User: Which surface of the Synechococcales anti-sigma factor antagonist does this 90-residue minibinder cover?

Target: MTQTASIRSDDVLESDGAIKLRKVILSGRLDMLGMEEIALKLTSLTAIKPLPVILDLRDVSFLASIGIRSIISSARALDQKGGRMVLLLGTNELVKATLESTGIDDVIPMVSDEDQAERDALARGSIDGATPA

Starting binder: SREYLRQLQAIYDRLMRAADAFNAEVAKGRSPESLRKQRVLIMRVFAIFDEFVLLAFKVRKEGKESEEIRELKAEALAAIFPIFFFRGGD

Co-folded model of the target and the binder:
């Protein structure tokens, strides 16, 4: 393996120091080995507090189904706590095709524009009329 | 092309057998032993689906995606979609 998975976060804070928005940046290969490297930290960053989260996939070079499953699990755990996840995609055609092949975009918002990702993550409104089901 | 359709069909058939095995184990309930087996089986489903996606991507990049291949992709998605959202003993 010439490239390993990595994860970092970048929090946008309110003036009182509370977290307004969390950006979780993934990079490298999200396969079985890659997920072993980052799964605990991914859970810690996404599934504990009810935050608006952008999951930034722009630097992901390969996304296996195990990685997609982990993303879905994190998004659902976050949603159950009252948070919201948005996926930020880059230009990697295989990553986009893989995500589309799972239908994940029916349940987790996927956008290619960072400003749109921020707006979507911060949108607190109900999606009851849109199709959260 | 016809050869790509045959290859994708073969992977699809393996995917359906793996999905059936997983779903059958889910039906047995949530004992610790069954949950462990479910995790093994779901990983097998995912590995086969990864094979399918990679070949399907190659076929599309080569401009050889026929209507029959598009239909097979839709069937594979329908089979895998509930499994990606399954909430077993993670």
């Amino acid at each position: 393996m010439t490239q390993t998975a990595s994860i970092r976060s970048d929090d946008v804070l309110e003036s009182d120091g509370a977290i307004k928005l969390r950006k979780v940046i993934l990079s490298g290969r999200l396969d079985m080995l890659g997920m072993e490297e980052i799964a605990l930290k991914l859970t810690s960053l996404t599934a504990i507090k009810p935050l608006p989260v952008i999951l930034d996939l722009r630097d992901v070079s390969f996304l296996a189904s195990i990685g997609i499953r982990s993303i879905i699990s994190s998004a659902r755990a976050l949603d159950q706590k009252g948070g919201r996840m948005v996926l930020l995609l880059g230009t990697n055609e295989l990553v986009k095709a893989t995500l589309e092949s799972t239908g994940i975009d029916d349940v987790i918002p996927m956008v290619s524009d960072e400003d749109q990702a921020e707006r979507d993550a911060l949108a607190r409104g109900s999606i009851d009329g849109a199709t959260p089901a | 092309s016809r050869e790509y359709l045959r290859q994708l069909q073969a992977i699809y058939d393996r995917l359906m057998r793996a999905a059936d095995a997983f779903n059958a184990e889910v039906a047995k309930g949530r004992s610790p032993e069954s949950l462990r087996k479910q995790r093994v089986l779901i990983m097998r489903v995912f590995a086969i689906f990864d094979e399918f996606v990679l070949l399907a991507f190659k076929v599309r990049k080569e401009g050889k995606e026929s209507e029959e291949i598009r239909e097979l992709k839709a069937e594979a998605l329908a089979a895998i979609f509930p499994i990606f959202f399954f909430r077993g003993g993670d």

Expert: It covers a mostly helical face. One side includes the target's Ser65, Ile66, Arg69, Ile72 and Arg76, and the other runs from its Glu93 to Val107. The binder lays its second and third helices across this face, followed by a terminal loop. Every structure here, and every gain, loss or neutral effect, is a computational estimate rather than a measurement.

User: Does p.Val53Ile in the binder cost us any binding?

Expert: Yes, the predicted loss is large. Val53, on helix 2, rests against the target's Thr98. Isoleucine adds just one carbon, yet the variant has no reliable bound pose, which suggests there is little spare room. The starting design remains the incumbent, the best so far and the basis for the next candidate.

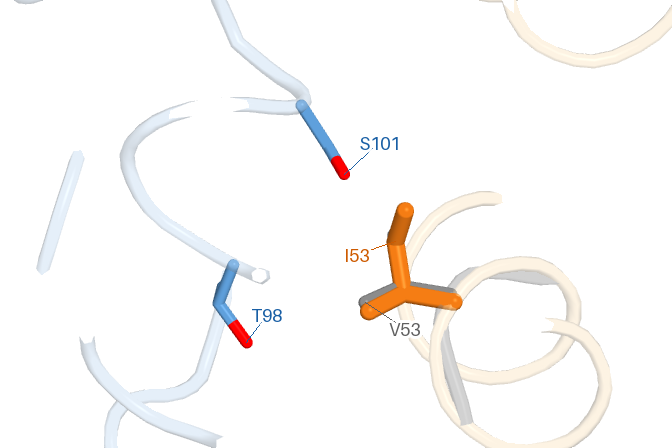
The p.Val53Ile variant is laid onto the earlier pose, with the old side chain gray, the new one orange, and target Thr98 and Ser101 blue. In every panel, a dashed line is a polar contact in that particular model; only those that persist from model to model count as bonds in the text.

User: Following p.Phe85Met, how does the binder compare with the incumbent?

Expert: It is predicted to bind far better and becomes the incumbent. At the end of helix 3, methionine keeps phenylalanine's contacts with target Ile72 and Val107 and the backbone hydrogen bond to Arg76. The binder's neighboring Phe84 gains packing against target Arg69. A flexible side chain may fit this hydrophobic patch more easily than a rigid ring.

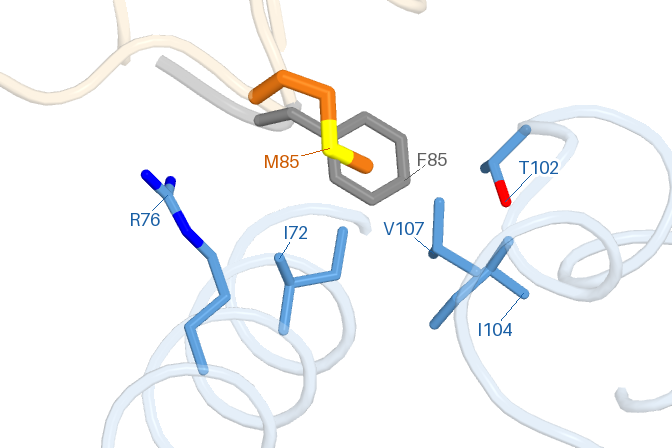
The p.Phe85Met site is shown with target Ile72, Arg76 and Val107.

User: What does p.Lys61Met/p.Phe86Glu do to binding?

Expert: It greatly weakens predicted binding and is dropped. The binder's Lys61, on helix 2, forms a salt bridge with target Glu93, while its loop residue Phe86 makes a backbone hydrogen bond to target Arg69. The candidate cannot be placed with confidence. Methionine cannot form that bridge, but either substitution could be responsible.

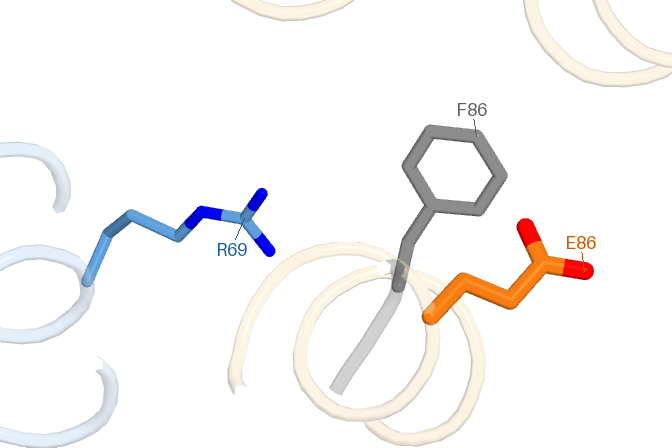
The p.Phe86Glu substitution is overlaid on the earlier pose beside target Arg69.

User: True or false: p.Phe84Leu/p.Phe86His would impair recognition of the target.

Expert: False; recognition is predicted to improve, and both substitutions carry forward. On helix 3, Leu84 retains the ring's contacts with target Ile68, Arg69 and Thr102 while giving up Ser65 and Ile72. Both positions keep their backbone hydrogen bonds to target Arg69. These contacts do not explain the gain, and neither substitution can be credited alone.

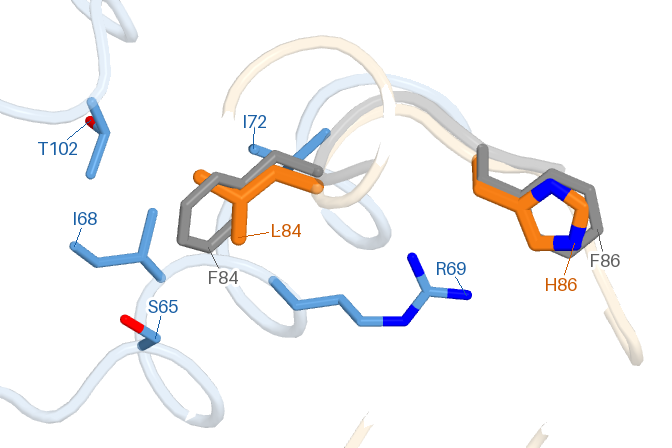
The p.Phe84Leu/p.Phe86His pair appears with target Ser65, Ile68, Arg69, Ile72 and Thr102.

User: Does p.Phe46His help or hurt?

Expert: Neither, in the prediction, so the incumbent stays. On helix 2, histidine covers target Ser65, Ile66 and Arg69 as phenylalanine does, and adds hydrogen bonds to Ser65. Nearby binder residues gain packing, but Leu84 loses its backbone bond to target Arg69. The changes may offset each other, with either ring able to fill the site.

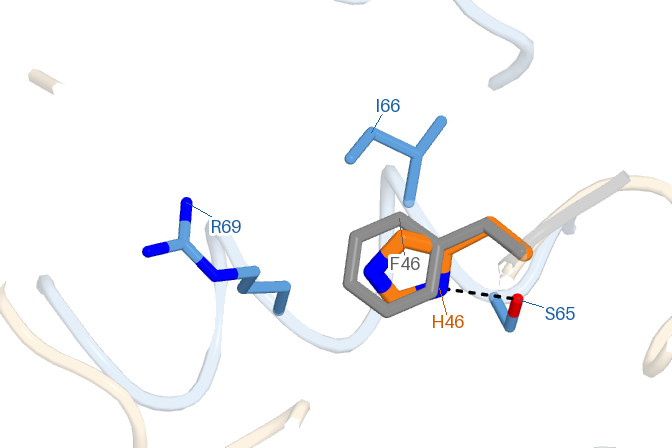
The p.Phe46His site is shown with target Ser65, Ile66 and Arg69.

User: Tell me whether p.Arg60Val loses or gains affinity relative to the incumbent.

Expert: Computed affinity is about the same, and Arg60 is kept. This helix 2 arginine only grazes target Glu93, Ala97 and Glu100, and valine makes no consistent contact. Despite the two glutamates nearby, its positive charge seems to contribute little.

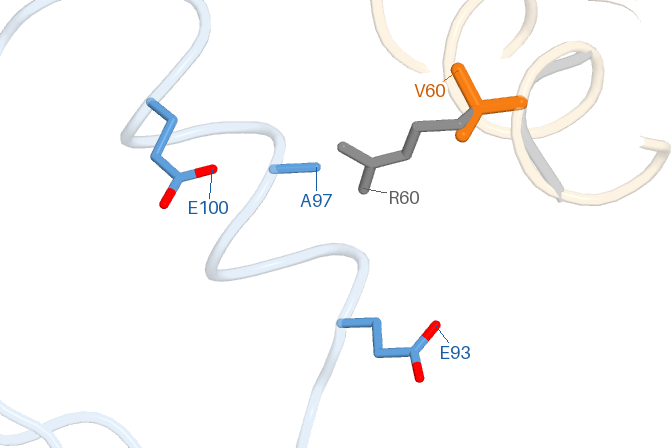
The p.Arg60Val site appears with target Glu93, Ala97 and Glu100.

User: Does p.Phe57Tyr cost us anything in binding?

Expert: No, modelled binding holds, though the incumbent is not displaced. Either ring at this helix 2 position lies against target Glu93, Leu94 and Ala97. Tyrosine's hydroxyl picks up no hydrogen bond to the target, so it appears to be tolerated without adding anything.

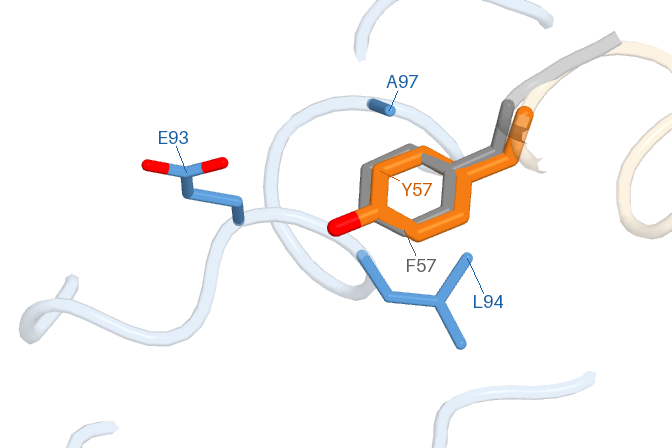
The p.Phe57Tyr substitution is drawn with target Glu93, Leu94 and Ala97.

User: Following p.Val53Leu, how does the candidate compare with the incumbent?

Expert: It is predicted to bind worse, so valine stays. Where valine sits against target Thr98, leucine only brushes Thr98, Ser101 and Thr102. The binder's Met43 gains contact with target Met32, but its Phe49 loses target Ser101, and its Leu84 loses packing against target Ile68 and Arg69. Together with the isoleucine result, this suggests that extra bulk here disturbs how both helices settle.

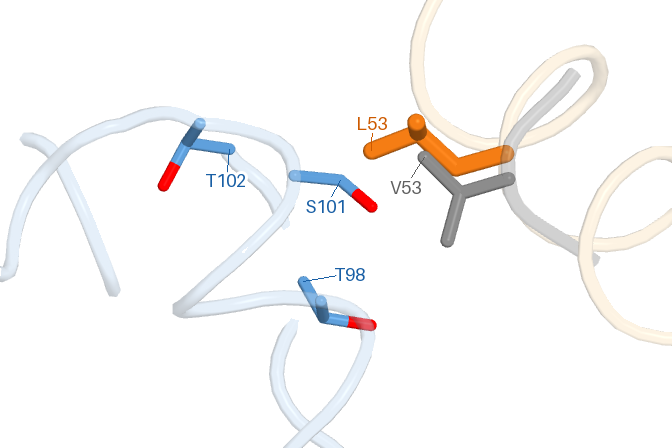
The p.Val53Leu site is shown with target Thr98, Ser101 and Thr102.

User: What does p.Asp50Ser do to binding?

Expert: It sharply weakens predicted binding and is not kept. Asp50, on helix 2, touches target Ala64 and Ser65 and hydrogen bonds to both the backbone and side chain of Ser65. The variant has no trustworthy pose. A carboxylate is well suited to accepting such bonds near the start of a helix, and the shorter, neutral serine probably cannot reproduce them.

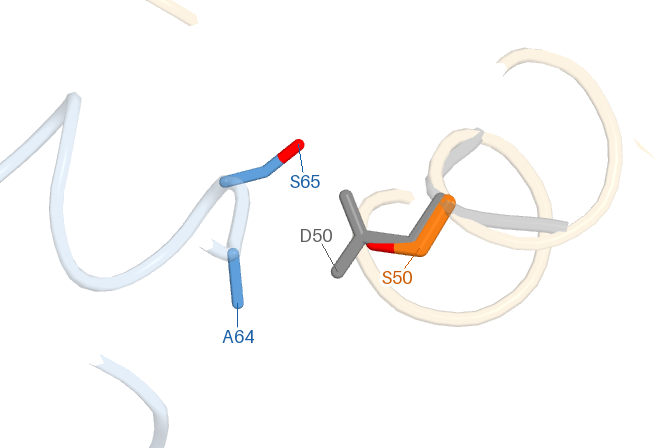
The p.Asp50Ser variant is overlaid on the earlier pose with target Ala64 and Ser65.

User: True or false: p.Phe57Met/p.Ile80Leu would impair recognition.

Expert: True, and severely in the prediction, so the incumbent stands. The binder's Phe57 covers target Glu93, Leu94 and Ala97, whereas its Ile80, on helix 3, scarcely reaches target Ser101 and Thr102. No dependable complex emerges for the candidate. Losing the broad ring is a plausible cause, but reshaping position 80 could matter too.

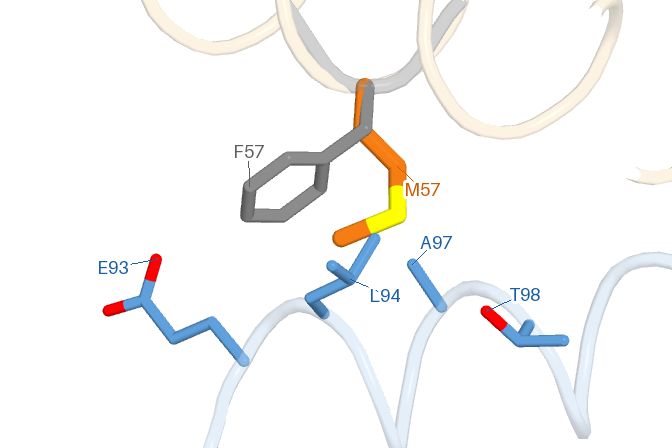
The p.Phe57Met substitution is laid onto the earlier pose beside target Glu93, Leu94, Ala97 and Thr98.

User: Does p.Phe46Gly help or hurt?

Expert: It hurts predicted binding badly and is set aside. Glycine makes a backbone hydrogen bond to target Ser65 but gives up the ring's packing against Ser65, Ile66 and Arg69. The binder's Ile42 gains target Arg69, while its Leu84 loses target Ile68. Unlike histidine, glycine probably leaves a gap, and its flexibility may also loosen helix 2.

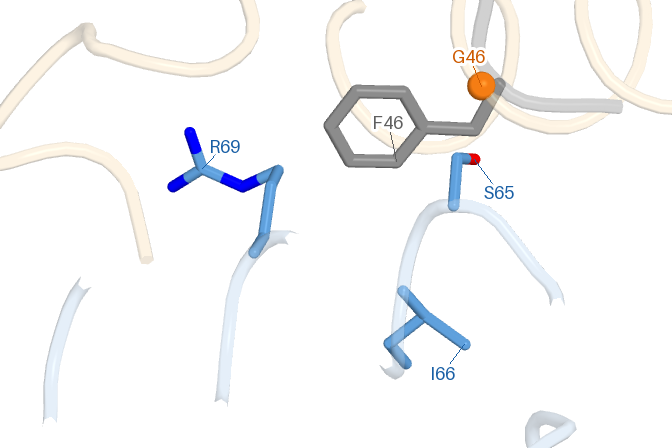
The p.Phe46Gly site appears with target Ser65, Ile66 and Arg69.

User: Does the p.Phe49Met candidate lose or gain affinity against the incumbent?

Expert: It loses predicted affinity, so Phe49 remains. That helix 2 ring presses against target Ser101 and Thr102, while methionine only skims Ser65 and Ser101. The binder's Leu84 also loses packing against target Arg69. Hydrophobicity alone seems insufficient here, and the ring's breadth may be what matters.

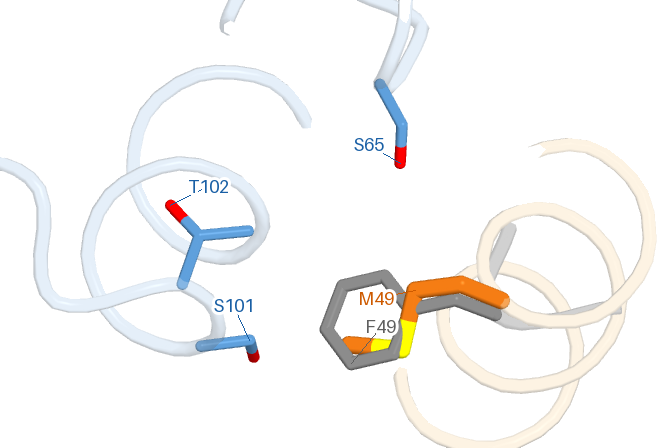
The p.Phe49Met substitution is drawn with target Ser65, Ser101 and Thr102.

User: Does p.Phe46Met/p.Phe81Ile cost us any binding?

Expert: Yes, the computed loss is large, and neither is kept. Met46 still contacts target Ser65, Ile66 and Arg69, adding a backbone bond to Ser65. On helix 3, Ile81 meets target Thr102 instead of Gly103 and Val107. The binder's Ile42, Met43 and Leu54 gain contacts, but its Phe49 loses target Ser101 and its Leu84 loses packing against target Ile68 and Arg69. The interface seems to shift, and the two substitutions' effects cannot be separated.

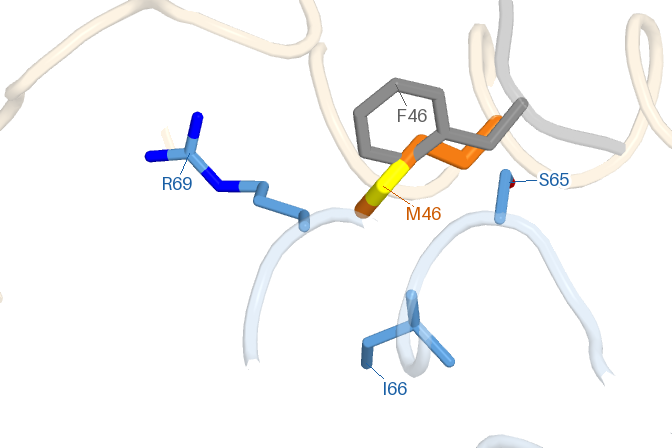
The p.Phe46Met site is shown with target Ser65, Ile66 and Arg69.

User: Following p.Arg87Gln, how does binding compare with the incumbent's?

Expert: It is predicted to be worse, so Arg87 stays. This loop arginine lies against target Arg76 despite their like charges. Glutamine keeps the contact and removes the repulsion, which might seem helpful. However, although the binder's Met43 gains target Met32, its Asp50 loses packing against target Ser65 and its Leu84 against target Ile68. Those distant losses may outweigh the relief.

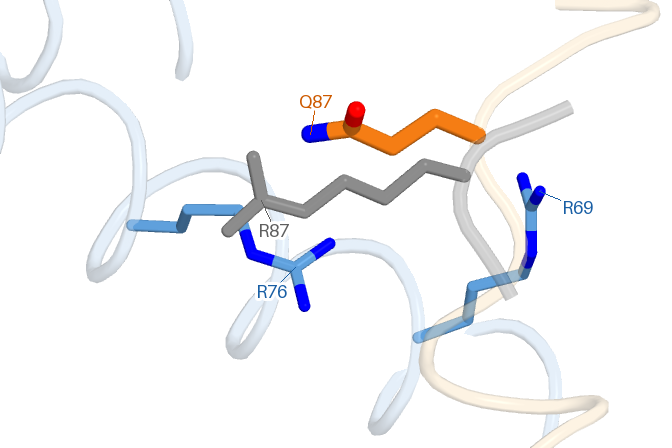
The p.Arg87Gln site appears with target Arg69 and Arg76.

User: What does p.Ile42Trp do to binding?

Expert: It weakens modelled binding greatly, leaving the incumbent in place. Ile42, on helix 2, has only a glancing contact with target Arg69, and the tryptophan variant finds no convincing pose. The bulky indole may crowd the interface or the binder's own fold; a light contact need not mean free space.

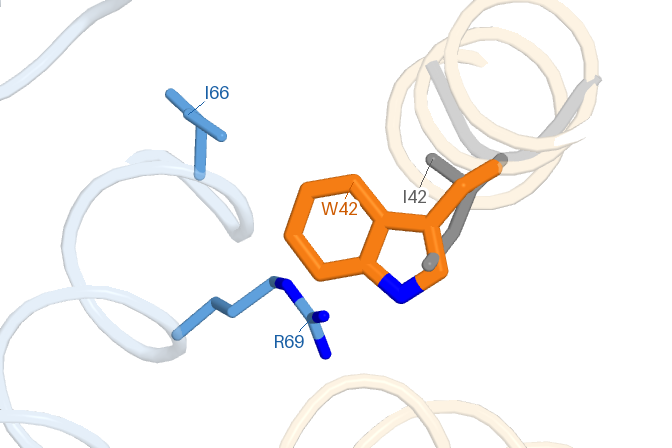
The p.Ile42Trp variant is overlaid on the earlier pose with target Ile66 and Arg69.

User: True or false: p.Leu77Lys would impair recognition.

Expert: False; predicted recognition improves, and this candidate becomes the incumbent. On helix 3, lysine keeps leucine's contacts with target Ser101 and Thr102, adds Gly103, and hydrogen bonds to the backbone of Glu100. Its hydrocarbon stem probably stands in for leucine while its amino group reaches an exposed carbonyl.

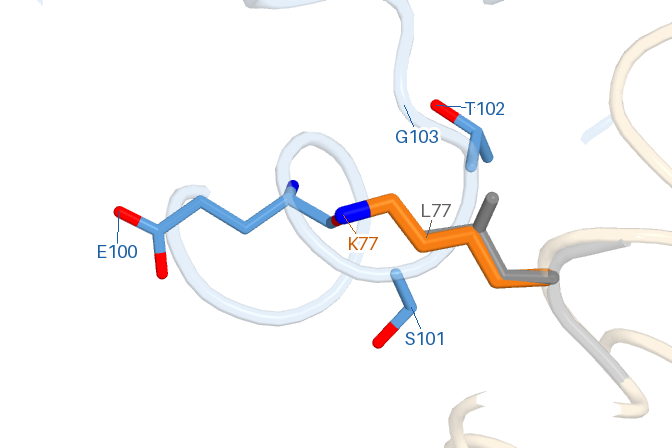
The p.Leu77Lys substitution is drawn with target Glu100, Ser101, Thr102 and Gly103.

User: Which design ranks best overall?

Expert: The one carrying p.Leu77Lys/p.Phe84Leu/p.Phe85Met/p.Phe86His, which is predicted to bind far better than the start, with a confidently modelled interface.

Final binder: SREYLRQLQAIYDRLMRAADAFNAEVAKGRSPESLRKQRVLIMRVFAIFDEFVLLAFKVRKEGKESEEIRELKAEAKAAIFPILMHRGGD

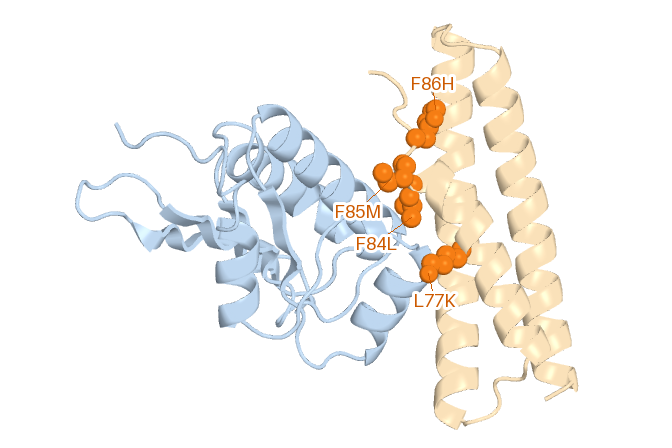
The whole final complex shows the target in pale blue and the binder in pale orange, with side chains that differ from the start as orange spheres.

User: What does this target want from a binder?

Expert: On the binder's helix 2, the predictions favor Asp50 for hydrogen bonding to target Ser65, a compact Val53 against target Thr98, and rings at positions 46, 49 and 57. Histidine serves about as well as phenylalanine at 46, as does tyrosine at 57. Lys61 pairs with target Glu93, although its contribution is never isolated.

On helix 3, they favor Lys77 reaching the backbone of target Glu100 and a flexible Met85 against target Ile72 and Val107. Leu84 and the loop's His86 are favored as a pair, both making backbone bonds to target Arg69, while Phe81 stays over target Gly103 and Val107.

The predictions argue against extra bulk at binder positions 42 and 53, glycine at 46, methionine at 49 and serine at 50. They also disfavor trading the binder's Arg87 for glutamine, even with a like charge beside it.